# Fitting a nanobody to a dinitrogenase iron-molybdenum cofactor biosynthesis protein

How can a binder cover greasy side chains without stranding the charges beside them away from water? That is the problem at this largely helical site on a dinitrogenase iron-molybdenum cofactor biosynthesis protein from Desulfurobacteriaceae, where methionine, leucine and isoleucine lie among acidic and basic residues.

Target sequence: MKVAVPILDTEVQGKKLVNAHFGKSNYFAIVDIATEKLEVVKNPGLHLERGRGMLIADMFSEKNVKAVLVKEMGPGSFDKIRNILGIKVYLIPPQVKFLDDAIKKFKKGELEELLEPNEDRH

Starting nanobody: EVQLVESGGGLVQPGGSLTLSCAASGFTFSTYVMAWYRQAPGKKRELVAFILTNGKTGYMDSVKGRFTISRDNAKNSVYLQMNSLRAEDTAVYYCAALSALEASVSWGQGTLVTVSS

Modelled complex:
Amino acid sequence: MKVAVPILDTEVQGKKLVNAHFGKSNYFAIVDIATEKLEVVKNPGLHLERGRGMLIADMFSEKNVKAVLVKEMGPGSFDKIRNILGIKVYLIPPQVKFLDDAIKKFKKGELEELLEPNEDRH
Amino acid sequence: EVQLVESGGGLVQPGGSLTLSCAASGFTFSTYVMAWYRQAPGKKRELVAFILTNGKTGYMDSVKGRFTISRDNAKNSVYLQMNSLRAEDTAVYYCAALSALEASVSWGQGTLVTVSS
Repeated sequence: MKVAVPILDTEVQGKKLVNAHFGKSNYFAIVDIATEKLEVVKNPGLHLERGRGMLIADMFSEKNVKAVLVKEMGPGSFDKIRNILGIKVYLIPPQVKFLDDAIKKFKKGELEELLEPNEDRH
Repeated sequence: EVQLVESGGGLVQPGGSLTLSCAASGFTFSTYVMAWYRQAPGKKRELVAFILTNGKTGYMDSVKGRFTISRDNAKNSVYLQMNSLRAEDTAVYYCAALSALEASVSWGQGTLVTVSS
């Protein structure tokens, strides 16, 4: 099972950090839960004004991603990823900063599923 | 240079059918995500359907079960089969091609679909 997480460009003490933003994240970590292998992928839609979420969704589908862990996700991306493609979205608690900690909580079933977008553009 | 040419629009009665076509040139078609958007007068352009590079498709809720997007990579073409058309489907329909390599969205000029008695 593969899980995607938006990550920051920078690391702290060699550890990868969760990015609070989804669509404008420069990178995604793709983690195979069974093997714990990590792939870092550039955001394929980073420089697009329109269609960013669709290119991200294409990359997730191509890499067989089944879940995405986020601090927030806007309506457009949520619609394509969760509602149309059926890729489940899980909420990373605000206090969780590191990729490894988010993955551990996911494996323990401690992350809540996000059933509607939570990023307000107002 | 990406070029997209839509065809197949026209006037149709409610409940009727149309097939939209989009012929593409100037790029490696199979590596692009293809989509149909539409824009009704006075409204924002909205996504109708998309087809990913692996062939997986998605639709807006109001067209699910009535519209089918498909692609033919050998003919560099994407299609939108529209069935059970309703007045609210009246719009200019645009073909779009999306590529991370080009960092761009390319648009056709649009084809008008009018659903009226």

All structures and outcomes here come from computation, not from experiment. Residues are numbered sequentially along each chain, not by an antibody scheme.

## CDR2 and the target's helices

Problem 1. In the binder's CDR2 loop, L52 rests against target D58 and L85. Is L52->R neutral for predicted binding?

Solution. No, it is highly detrimental, and the starting design remains the running best. The variant cannot be placed reliably on the target. A long, charged side chain probably fits poorly against target L85, even with an aspartate nearby.

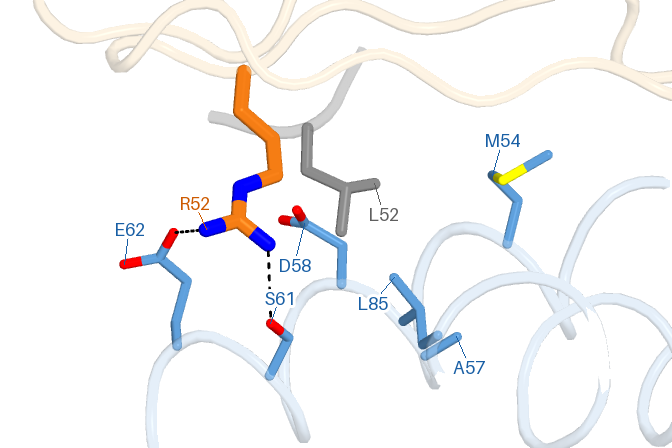
Binder L52->R, with the old side chain gray, the new one orange, and target residues including D58 and L85 blue. In every panel, a dashed line is a polar contact in that particular model; only those that persist from model to model count as bonds in the text.

Problem 2. Binder G58, in CDR2, grazes target I84. Does G58->R impair predicted binding?

Solution. Yes, severely. No trustworthy arrangement of the complex emerges, so the cause is uncertain, but there may be no room for arginine where glycine sits.

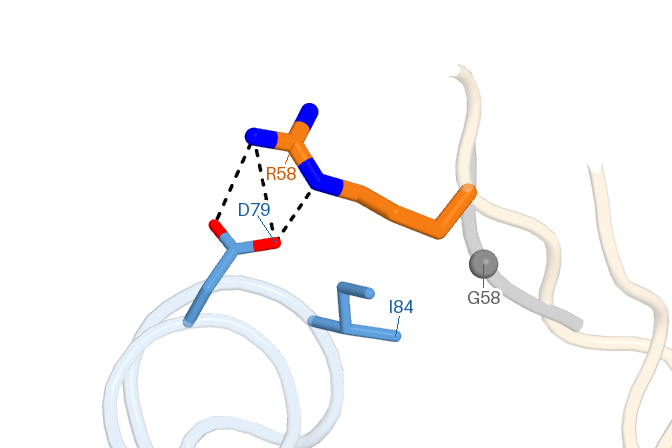
Binder G58->R with target D79 and I84.

Problem 3. Binder F50, in CDR2, lies against target M54 and I84. Relative to the running best, is F50->I predicted to bind more tightly or more loosely?

Solution. More loosely. Isoleucine keeps target M54 but loses I84, and binder V33 and W107 part from target M54 and R50, respectively. The smaller, branched side chain seems a poor substitute for a broad ring.

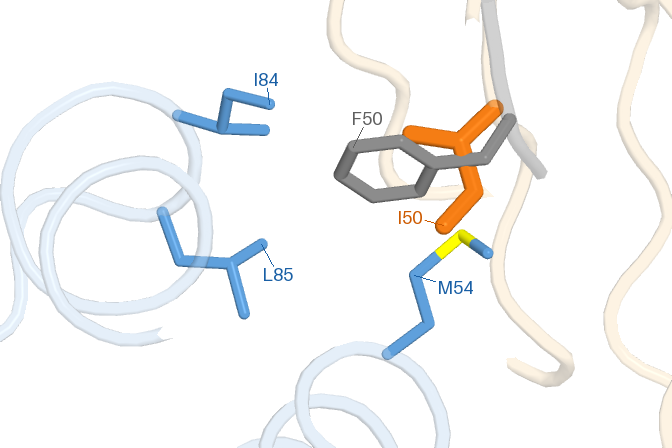
Binder F50->I with target M54, I84 and L85.

Problem 4. Binder T53, in CDR2, sits against target D58 and hydrogen-bonds to it through both backbone and side chain. Rank T53->N against the running best: which is expected to bind more strongly?

Solution. The running best. Asparagine makes the same kinds of contact with target D58, so these do not explain the drop. Elsewhere, binder A100 loses touch with target P44, perhaps reflecting a shift in fit.

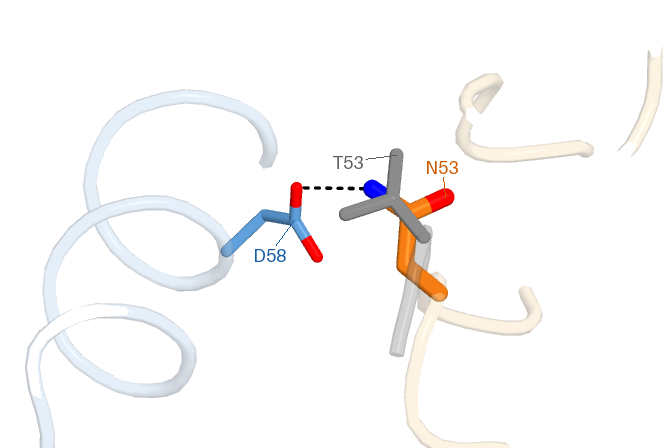
Binder T53->N with target D58.

Problem 5. Binder N54, in CDR2, hydrogen-bonds to target S61. If we swap in N54->S, does the modelled binder hold on any differently?

Solution. Not really, and the mutation is not kept. Serine gives up the bond and only brushes target D58 and S61, suggesting that this bond contributes little.

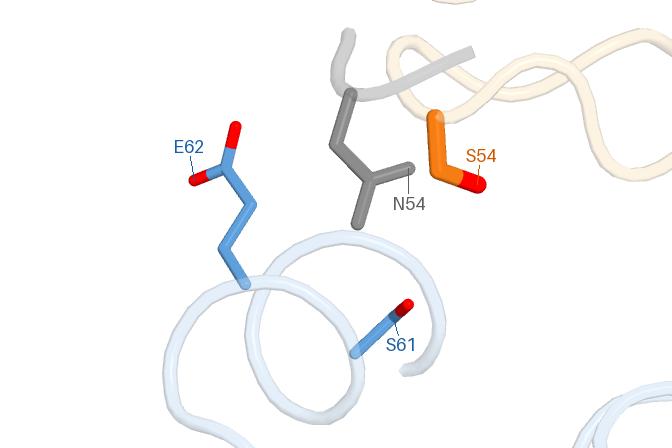
Binder N54->S with target S61 and E62.

Problem 6. Return to binder F50, against target M54 and I84. Put plainly, does F50->W help or harm predicted binding?

Solution. Neither, really, so phenylalanine stays. Tryptophan retains both partners and adds target K80. Binder Y37 gains a hydrogen bond to the backbone of target R50, while binder W107 loses that arginine, and binder L98 trades target G51 for L48. Another aromatic ring appears acceptable, with gains and losses perhaps cancelling.

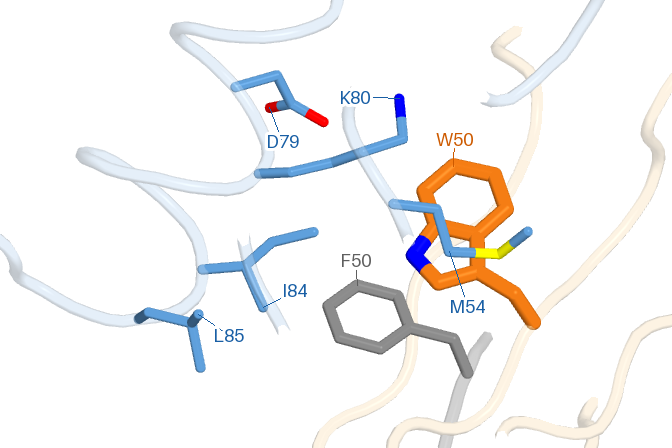
Binder F50->W with target residues including M54, K80 and I84.

## CDR1 and CDR3

Problem 7. Binder V33, in CDR1, nestles among target M54, L55 and D58. Is V33->Y a neutral change for computed binding?

Solution. No, it is strongly detrimental. The prediction offers no dependable placement of the binder. Tyrosine is probably too large for the space that valine fills.

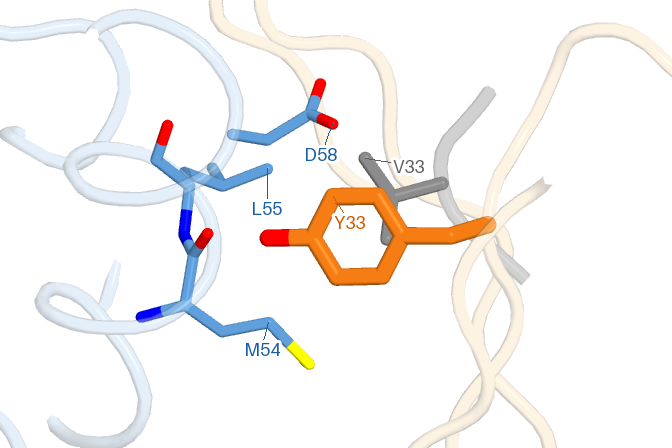
Binder V33->Y with target M54, L55 and D58.

Problem 8. Binder S104, in CDR3, makes only glancing contact with target L48. Is S104->M expected to impair binding?

Solution. No, predicted binding is left intact, and the running best is unchanged. Methionine also just skims target L48, so its extra nonpolar surface probably goes unused. Binder R45 moves away from the like-charged target R50, without evident benefit.

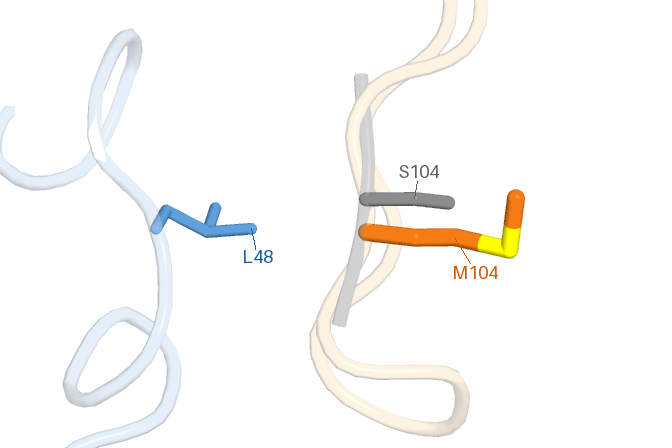
Binder S104->M with target L48.

Problem 9. Consider binder V33 again, among target M54, L55 and D58. Is V33->T a tighter or looser predicted binder than the running best?

Solution. Looser. Threonine hydrogen-bonds to target D58 but loses valine's close packing. Since the two side chains are similar in shape, the position seems to need nonpolar character as well as modest size.

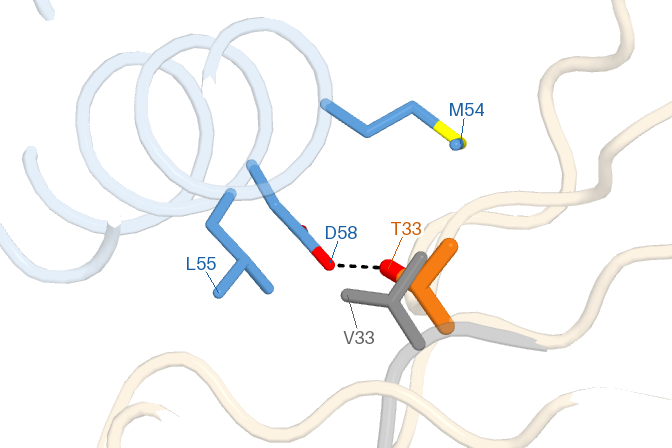
Binder V33->T with target M54, L55 and D58.

Problem 10. Binder A103, in CDR3, lightly contacts target H47 and L48. Which ranks higher for predicted binding, A103->S or the running best?

Solution. The variant appears stronger and becomes the running best. Serine hydrogen-bonds to the backbone of target P44, plausibly fastening CDR3 to this target loop with little added bulk.

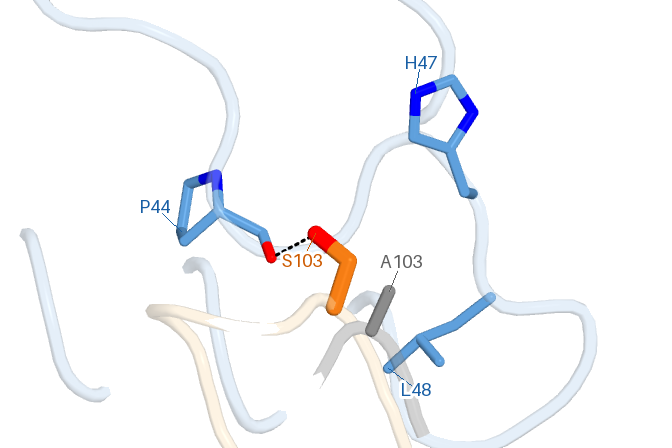
Binder A103->S with target P44, H47 and L48.

Problem 11. Next door, binder S104 still just reaches target L48. With S104->I swapped in, does the predicted hold on the target change?

Solution. Yes, it weakens. Isoleucine makes the same faint contact, so the contacts give no explanation. Because methionine is tolerated, albeit before A103->S, branching close to the backbone may be what troubles the loop.

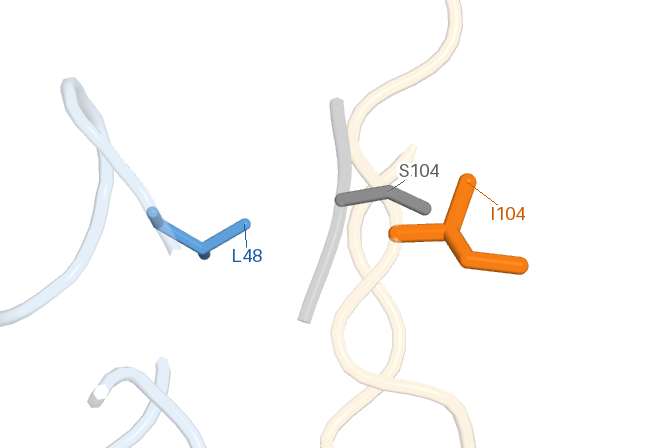
Binder S104->I with target L48.

## Around target D58

Problem 12. Binder T53 leans on target D58, with hydrogen bonds from backbone and side chain. Does T53->G help or harm modelled binding?

Solution. It harms it. Only the backbone bond survives, and glycine may also loosen the loop. Together with the asparagine result, this suggests that threonine's shape matters alongside its hydrogen bonding.

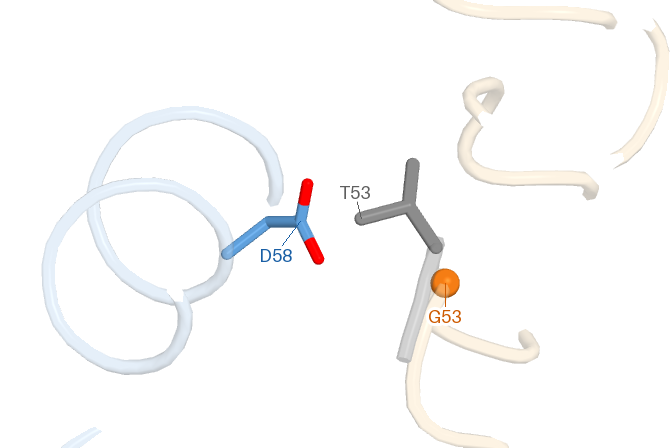
Binder T53->G with target D58.

Problem 13. In the running best, binder A100 in CDR3 scarcely meets target P44 and L55. Is A100->R neutral as far as predicted binding goes?

Solution. No, it is beneficial, and it is carried forward with A103->S. Arginine lies along target P44, L55, D58 and M59 and forms salt bridges with D58 and E62. It probably suits this spot because its hydrocarbon stem covers nonpolar surface while its charged tip reaches the acids.

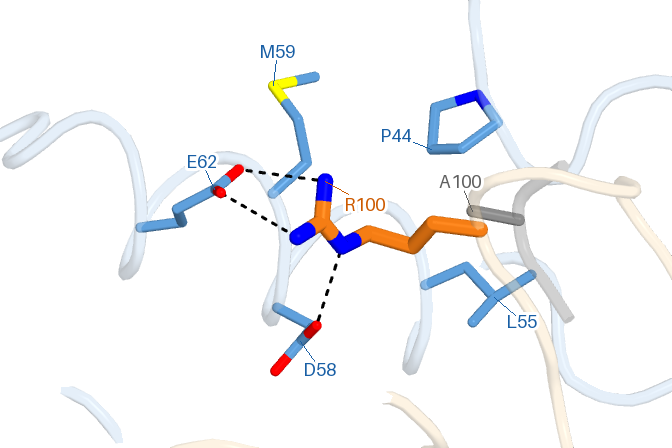
Binder A100->R with target P44, L55, D58, M59 and E62.

## Around target I84 and L85

Problem 14. Binder F50 now contacts target M54, K80 and I84. Does F50->L impair computed binding?

Solution. Yes, it does. Leucine reaches the same partners, but binder V33 loses target L55, and binder R45 comes near the like-charged target R50. With isoleucine also worse and tryptophan tolerated, a broad aromatic face seems to seat the binder better than an aliphatic chain.

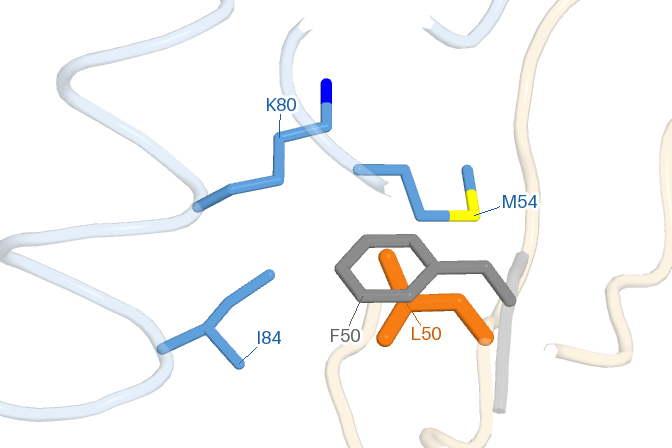
Binder F50->L with target M54, K80 and I84.

Problem 15. Binder K56, in CDR2, lies against target L85. Compared with the running best, is K56->S expected to bind more tightly or more loosely?

Solution. More tightly, and this round's mutation joins the running best. Serine only brushes target I84 and L85, so added contact does not readily explain the gain. Removing a flexible, charged side chain from beside a nonpolar patch may lower the cost of burying it.

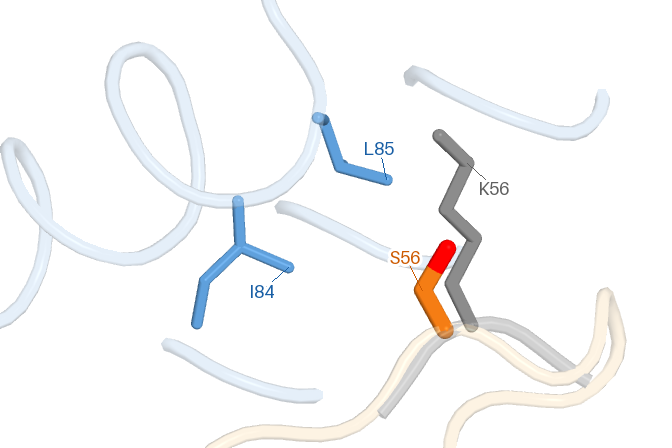
Binder K56->S with target I84 and L85.

Problem 16. Binder T57, in CDR2, has marginal contact with target I84. Rank T57->V against the running best: which has the stronger predicted binding?

Solution. Neither; they look equivalent, and threonine stays. Valine's contact is just as marginal, suggesting that the hydroxyl here matters little to the interface.

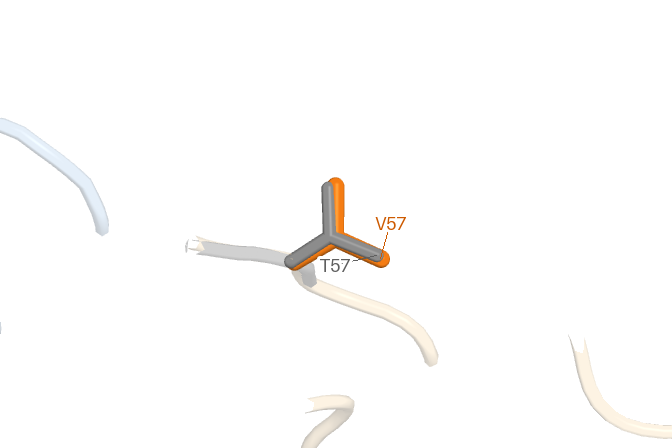
Binder T57->V, with no target residue close enough to be drawn.

## The whole interface

The best design overall carries K56->S, A100->R and A103->S. Its predicted binding is far better than that of the starting design, and its interface is modelled with confidence. In this complex, binder R100 keeps its salt bridge to target D58 and simply rests against E62.

Final nanobody: EVQLVESGGGLVQPGGSLTLSCAASGFTFSTYVMAWYRQAPGKKRELVAFILTNGSTGYMDSVKGRFTISRDNAKNSVYLQMNSLRAEDTAVYYCAALSRLESSVSWGQGTLVTVSS

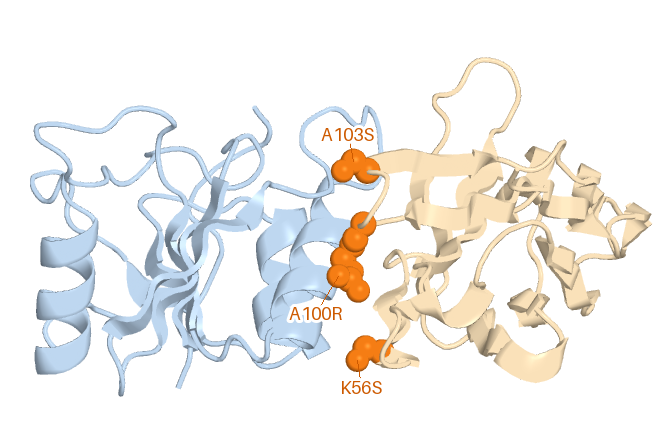
The final complex, with the target pale blue, the binder pale orange, and side chains that differ from the start as orange spheres.

The predictions favor a nonpolar core over target M54, L55, I84 and L85. On the binder, that means a compact hydrophobic side chain at 33, an aromatic ring at 50 and leucine at 52. Binder A35, L47 and L98 also meet target M54, although no round tests them.

Around that core, they favor well-placed polar groups on the binder: threonine at 53 for target D58, arginine at 100 stretching across nonpolar surface to the same acid, serine at 103 for the backbone of target P44, and a small, uncharged serine at 56. Binder positions 54 and 57 tolerate the conservative changes tried.

They disfavor arginine at binder 52 or 58, bulk or polarity at 33, aliphatic replacements at 50, asparagine or glycine at 53, and isoleucine at 104. In these models, a new charge or hydrogen bond appears to pay only when it leaves the core packing intact.